Side-chain replacements in a minibinder against an RNase III domain-containing protein

Target, an RNase III domain-containing protein from Thermococci (possibly a single domain of it): MKYERNFTDKGLSKFGDSLINFVFSLALSEYLGRPTGERVPNASLSIALELSGLRHVVPPRTDKHGKGDIAEAIFAYAWLEGKITVEEAVEILKENFTEDVTHFSRRKEAIGKAFAEVFKVIKGRLDL

Starting binder, 92 residues: SEDEILSKKLRAIKKALEEKKARGEPVSEEEIAAILEVAAEKAALKYDDFDDAIDEDDEVGEVFILLESLIGEEKFEKALAELKKIFIKLKQ

The predicted pose of the binder on its target:
């Protein structure tokens, strides 16, 4: 089944919000060796889109929150289309996490860099 | 509006902290406590979750980056824990 490629769709971004935060929480829990639950900061998702080369899919004048929604929608779309699995995304994140992911002033960039590697894979598989 | 009042207070706090940093002046415990109250009130207006508030409110975030640079990591971690307590109390 094929979903519409519409990264501004609110339903897609809301679904993606649930999915991406689960993936992040799982990856972080495995990285730290203890269970935890966290939401991905919108700044981190914005950084991830920039570093992965996906800035062009973001409409002009989109703020940080809107960029986060688009990233969530892209992730959801890729997963729904079978282009990435939860397990694969979790492993990529764990491979790219550093200790900075738990530091107040450094975590947004560190998380963003790790997600950029996930979005690079998605970019290639979706031909974005 | 209440959000605008608190934003003005946070911008004034940011400016005061920048001046202290430029002059090498310390931040007193009383000043820290006052900053935490304003930040918690601002965060509680827009967010139900503390981590979202800290990650998504740029004005709160900027003040806290400055505060960390002035009081050091150990005191800052205690201040952040206290902020969370105030935030939770405001949401009750």
């Amino acid at each position: 089944m094929k979903y519409e490629r519409n990264f501004t769709d609110k339903g897609l971004s809301k679904f993606g919000d649930s999915l991406i935060n689960f993936v992040f929480s799982l990856a972080l829990s495995e990285y730290l060796g203890r269970p935890t639950g966290e939401r991905v900061p919108n700044a981190s998702l914005s950084i991830a889109l920039e570093l992965s080369g996906l800035r062009h899919v973001v409409p002009p004048r989109t703020d940080k929150h809107g960029k986060g929604d688009i990233a969530e929608a892209i992730f959801a779309y890729a997963w729904l289309e079978g282009k990435i699995t939860v397990e694969e995304a979790v492993e990529i994140l764990k491979e790219n996490f550093t200790e900075d992911v738990t530091h107040f002033s450094r975590r947004k960039e560190a998380i963003g860099k790790a997600f950029a590697e996930v979005f690079k894979v998605i970019k290639g598989r979706l031909d974005l | 509006s209440e959000d605008e009042i608190l934003s003005k207070k946070l911008r004034a706090i940011k400016k005061a902290l920048e001046e202290k940093k430029a002059r090498g002046e310390p931040v007193s415990e009383e000043e820290i406590a006052a900053i935490l109250e304003v930040a918690a009130e601002k965060a509680a207006l827009k967010y139900d979750d503390f981590d979202d508030a800290i990650d998504e409110d740029d004005e709160v975030g900027e003040v806290f980056i400055l505060l960390e640079s002035l009081i050091g990591e150990e005191k800052f971690e205690k201040a952040l824990a206290e902020l969370k307590k105030i935030f939770i109390k405001l949401k009750q």

The site comprised three parts of the target: the stretch from Glu38 to Asn42, the helical residue Lys64, and the stretch from His103 to Lys108. It offered several basic side chains and, on a loop, the aromatic ring of Phe104. The binder faced it with helices 3, 4 and 5. All structures and binding effects described here were computed rather than measured.

1. Asp52→Glu + Phe64→Leu altered a helix 3 residue that formed a salt bridge with target Arg39 and a helix 4 residue that lay against target Phe104. The variant showed a large gain in predicted affinity over the start and became the current lead. Glu52 kept the bridge and also packed against Arg39, while Leu64 stayed on Phe104. Longer reach or a better hydrophobic fit may have helped, but the two effects could not be separated.

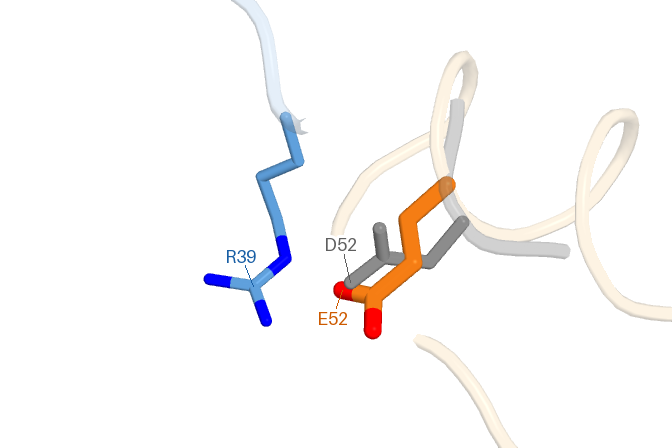
Asp52→Glu beside target Arg39, with the old side chain in gray, the new one in orange and the target in blue. Throughout, dashed lines are the polar contacts of just the one model drawn; the discussion ignores those that don't recur across predictions.

2. Glu68→Asp shortened a helix 4 side chain that hydrogen-bonded to target Ser105. The variant was predicted to bind about as well as the current lead and was not kept. Asp68 made the same bond, suggesting that either length could serve.

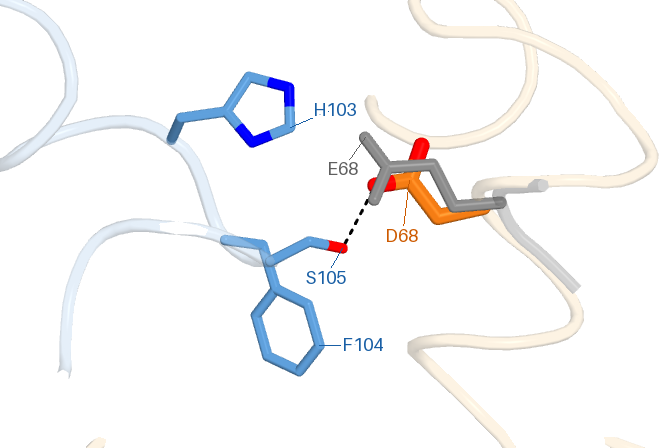
Glu68→Asp with target His103, Phe104 and Ser105.

3. Pro26→Gly + Leu64→Met changed a loop residue with no persistent target contact and the leucine touching target Phe104. In the model, this form performed on a par with the current lead, which stayed. Met64 still met Phe104, although binder Glu68 lost its bond to target Ser105. Another flexible, nonaromatic side chain seemed acceptable at position 64.

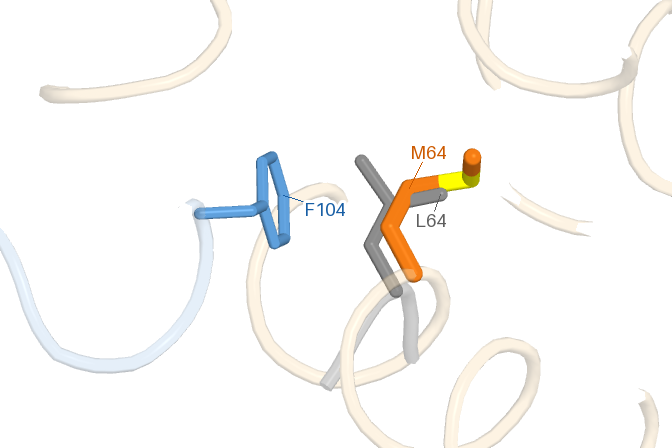
Leu64→Met beside target Phe104.

4. Gly61→Trp placed a large ring on helix 4, where glycine had only grazed target Phe104. The computed consequence for complex formation was a gain, and the variant became the current lead. Trp61 lay against target Phe104, Ser105 and Lys108, probably burying surface that glycine had left open.

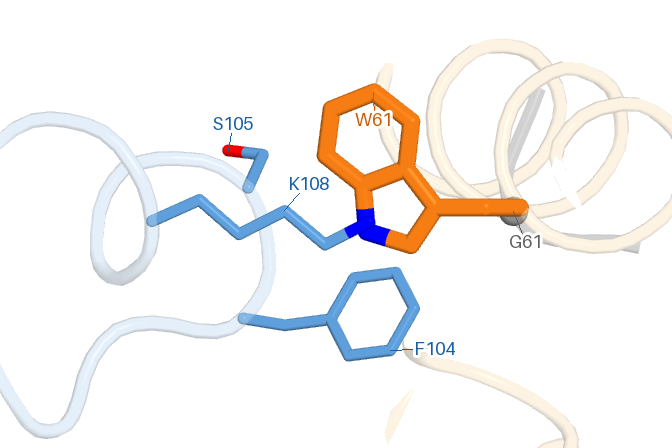
Gly61→Trp with target Phe104, Ser105 and Lys108.

5. Glu52→Arg + Glu56→His removed two acids from helix 3. In the current lead, Glu52 only brushed target Arg39, whereas Glu56 rested on target Asn42 and hydrogen-bonded to its side chain and backbone. For predicted binding, the pair was very harmful and was dropped. The binder could not be placed reliably, so no new contacts could be read. Losing negative charge opposite a basic site was a plausible cause.

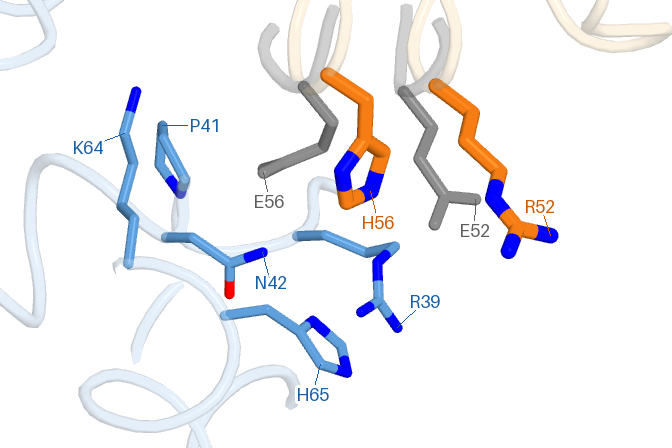
Glu52→Arg + Glu56→His with target Arg39, Asn42 and Lys64.

6. Ile54→Val trimmed a helix 3 residue in light contact with target Phe104 and Lys108. Modelled affinity stood far below that of the current lead. Val54 packed against Phe104 and made a backbone hydrogen bond to Lys108, while binder Glu56 lost its packing on target Asn42. The helix may have shifted, but the contacts did not explain so large a loss.

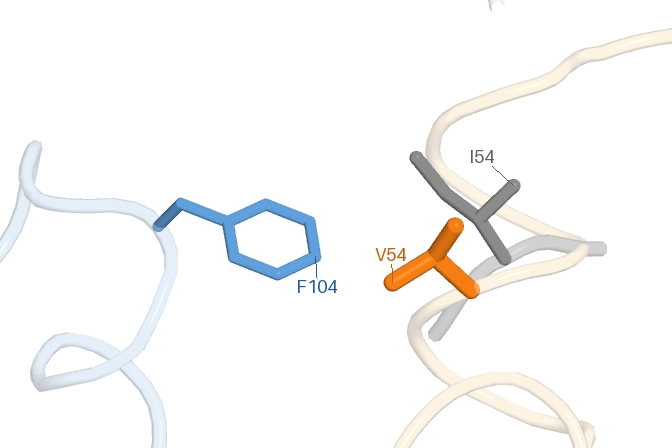
Ile54→Val beside target Phe104.

7. Glu56→Asp kept the charge but shortened the residue bonded to both the side chain and backbone of target Asn42. The variant showed a large loss in predicted affinity. Asp56 still touched and hydrogen-bonded to Asn42, and gained a backbone hydrogen bond to target Lys64, but the bond to the Asn42 backbone was gone. Reaching it probably required the extra methylene of glutamate.

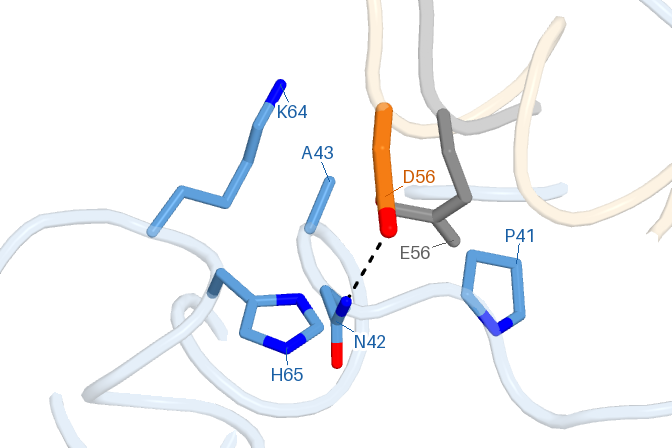
Glu56→Asp with target Pro41, Asn42 and Lys64.

8. Ile54→Arg + Glu68→Ile replaced one residue that skimmed target Phe104 and Lys108 and another that bonded to target Ser105. Relative to the current lead, the variant was expected to bind worse. Both new side chains met Phe104, but Arg54 also lay against the like-charged target Arg107, and binder Asp55 came close to target Glu38. Repulsion may have outweighed the added packing, although neither replacement was tested alone.

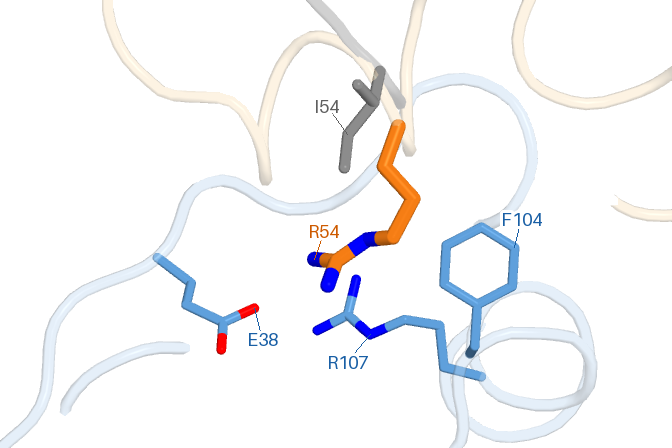
Ile54→Arg with target Glu38, Phe104 and Arg107.

9. Glu52→Asp + Ile54→Leu made conservative changes at two light contacts, the first with target Arg39 and the second with target Phe104 and Lys108. In the model, this form performed far worse than the current lead. Asp52 remained marginal, while Leu54 met Phe104 and made a backbone hydrogen bond to Lys108. Binder Asp55 exchanged target Arg107 and Lys108 for target Asn42 and Lys64, and binder Glu56 lost its bond to the Asn42 backbone. Helix 3 had apparently settled into a less favorable position.

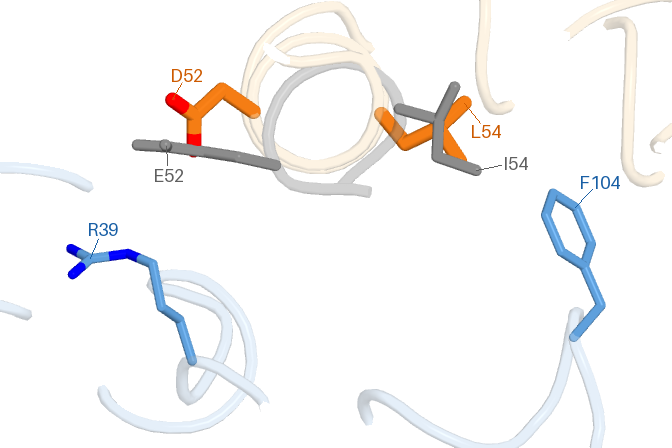
Glu52→Asp + Ile54→Leu with target Arg39 and Phe104.

10. Asp51→Gln put a longer, neutral side chain at a helix 3 position with no lasting target contact. For predicted binding, the replacement was beneficial, and the variant became the current lead. Gln51 packed against target Arg107. Added reach and the removal of a charge near target Glu38 may both have contributed.

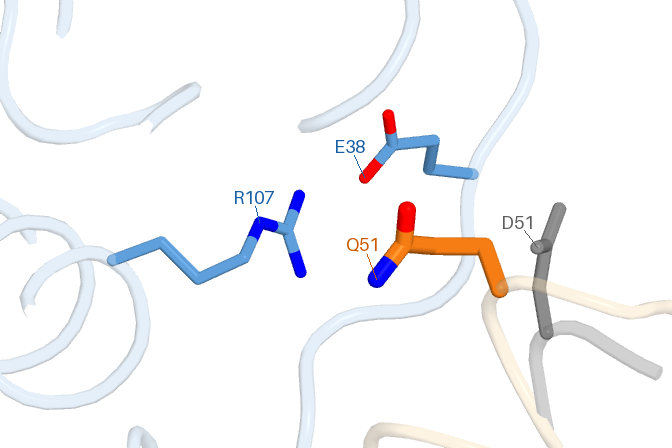
Asp51→Gln with target Glu38 and Arg107.

11. Gln51→Glu turned the amide lying against target Arg107 into an acid of similar size. Computed affinity stood below that of the current lead. Glu51 held no stable contact, although binder Asp55 gained packing on target Lys108. Length alone thus seemed insufficient: neither acid at position 51 engaged Arg107, perhaps because neighboring acids disfavored another negative charge.

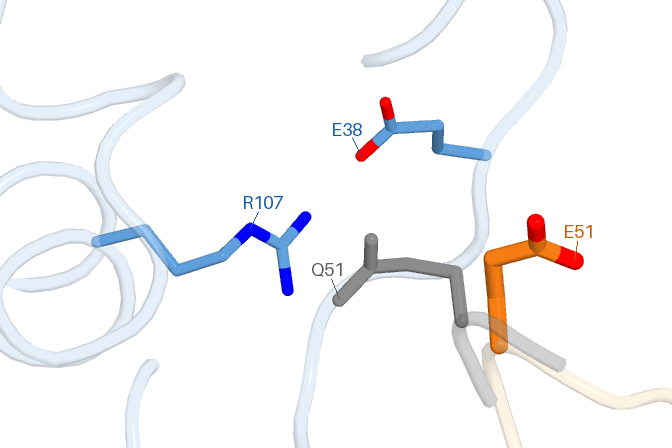
Gln51→Glu with target Glu38 and Arg107.

12. Leu64→Tyr returned an aromatic ring to a binder position touching target Phe104. Predicted affinity fell sharply from that of the current lead. Tyr64 still touched Phe104, so the contacts gave no explanation. A rigid ring may have fitted less well than leucine or methionine, a reading consistent with steps 1 and 3.

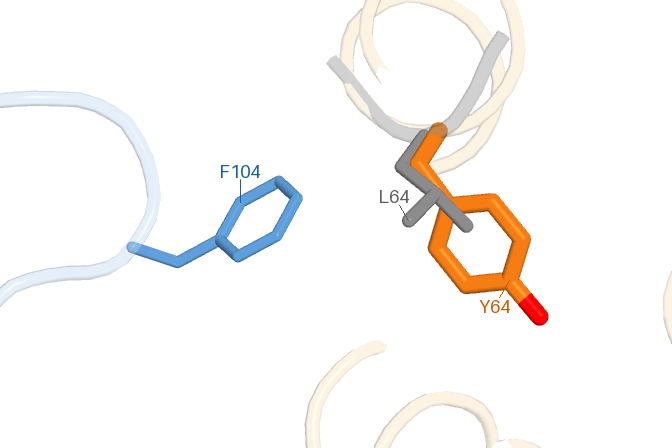
Leu64→Tyr beside target Phe104.

13. Glu56→Thr put a short, branched, neutral residue in place of the acid that gripped target Asn42. Relative to the current lead, the variant was predicted to bind far worse. No dependable bound arrangement emerged. Threonine presumably lacked the reach of glutamate, as aspartate had, and it also lacked the carboxylate.

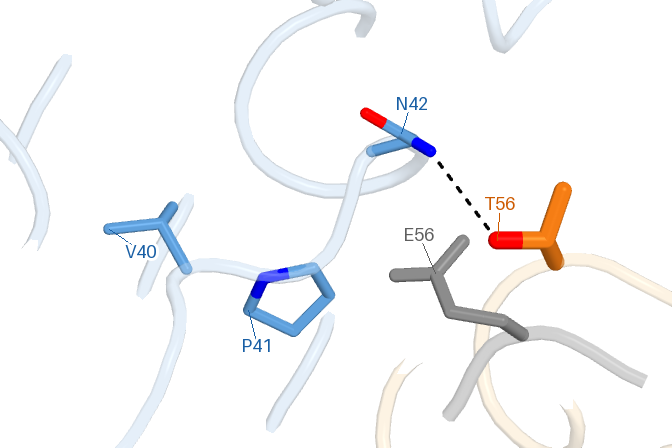
Glu56→Thr with target Val40, Pro41 and Asn42.

14. Ile88→Glu added a charge on helix 5, at a position with no sustained target contact. The modelled form performed about level with the current lead and was not adopted. Glu88 also stayed clear of the target, which probably explained the tolerance. Binder Asp55 gained packing on target Lys108 without evident benefit.

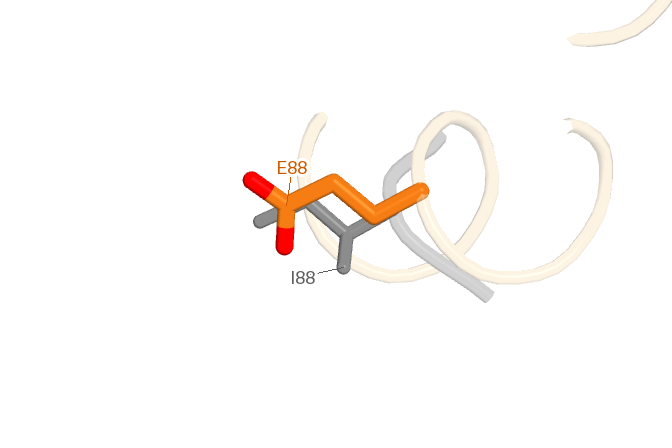
Ile88→Glu, with no target residue near enough to be drawn.

15. Asp55→Asn + Glu68→Pro changed two acids. On helix 3, Asp55 had touched target Pro41, formed a salt bridge with target Arg107 and made a backbone hydrogen bond to target Lys108; Glu68 had bonded to target Ser105. The computed consequence for complex formation was a large loss. Asn55 kept Pro41 and Lys108 but not the bridge, Pro68 had no stable partner, and binder Gln51 and Glu52 lost their packing on the target arginines. The missing charge, proline's disturbance of helix 4, or both could have been responsible.

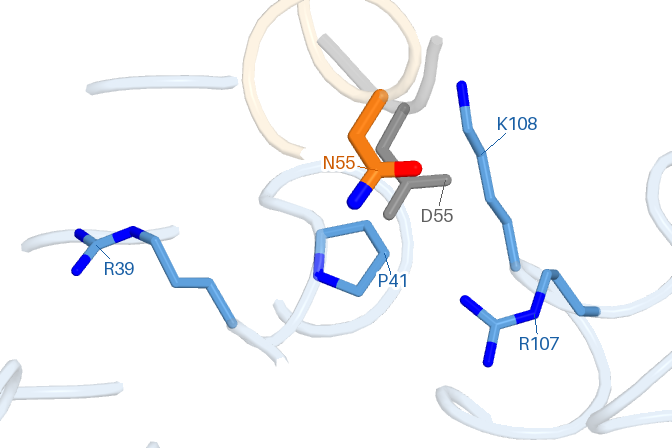
Asp55→Asn with target Pro41, Arg107 and Lys108.

16. Glu52→Gln + Asp55→Gln neutralized the acids paired with target Arg39 and Arg107. For predicted binding, the combination was very harmful. Gln52 still lay along Arg39, and Gln55 bonded to the Arg39 backbone while keeping target Pro41 and Lys108. Both salt bridges disappeared, however, as did the contact of binder Gln51 with Arg107. Neutral contacts apparently could not make up for losing the two ion pairs together.

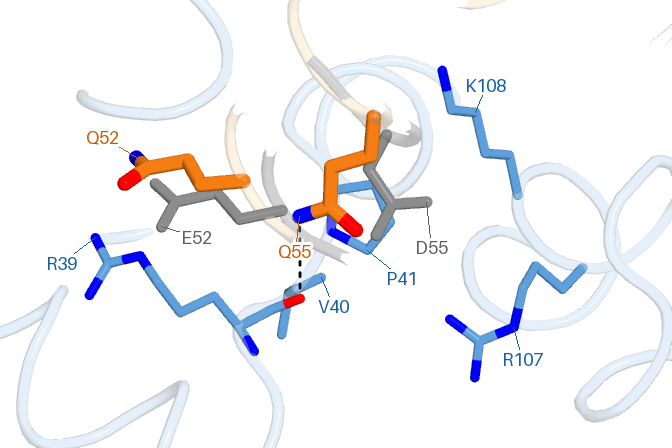
Glu52→Gln + Asp55→Gln with target Arg39, Pro41, Arg107 and Lys108.

17. Glu52→Tyr + Asp58→Ala removed the acid paired with target Arg39 and the helix 4 acid paired with target Lys64. Expected affinity stood below that of the current lead. Tyr52 rested on Arg39 and hydrogen-bonded to target Asn42, Ala58 made no lasting contact, and binder Asp55 gained packing on target Lys108. The new contacts probably repaid only part of the cost of the lost bridges.

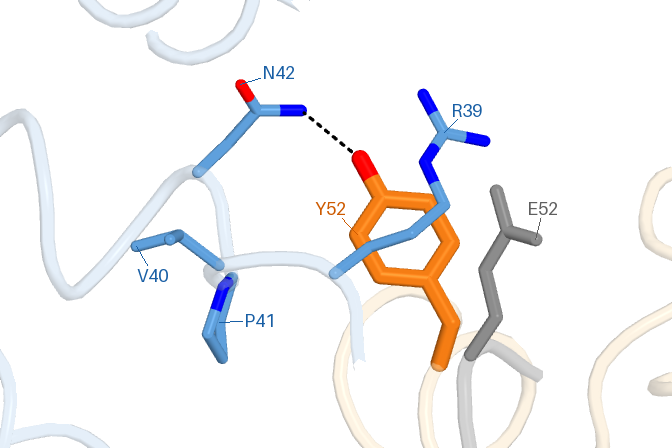
Glu52→Tyr with target Arg39, Pro41 and Asn42.

The best design was the lead from step 10, carrying Asp51→Gln + Asp52→Glu + Gly61→Trp + Phe64→Leu. It was predicted to bind far better than the start, and its interface was modelled with confidence.

Final binder: SEDEILSKKLRAIKKALEEKKARGEPVSEEEIAAILEVAAEKAALKYDDFQEAIDEDDEVWEVLILLESLIGEEKFEKALAELKKIFIKLKQ

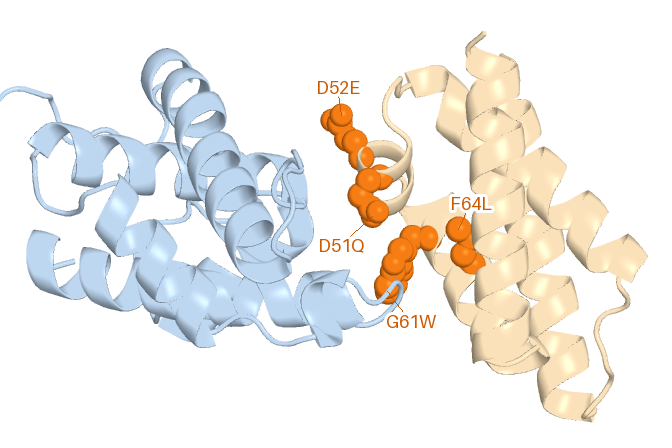
The final complex, with the target in pale blue, the binder in pale orange and the side chains that differ from the start as orange spheres.

The predictions favored a binder that met this target's polar and basic residues with precisely placed acids. Binder position 56 called for glutamate, which reached both the side chain and backbone of target Asn42. Binder Glu52, Asp55 and Asp58 paired with target Arg39, Arg107 and Lys64, respectively, although none was varied alone. At binder position 51, neutral glutamine was preferred to either acid.

Around target Phe104, the predictions favored a hydrophobic cluster of binder residues: tryptophan at 61, isoleucine at 54 and leucine or perhaps methionine at 64, supported by the unvaried Ile65, Phe76 and Leu80. Either acid served at binder position 68, opposite target Ser105. The changes to avoid, on these predictions, were shortening Glu56, stripping away the salt bridges, placing tyrosine at 64 and replacing Ile54, even with a close relative.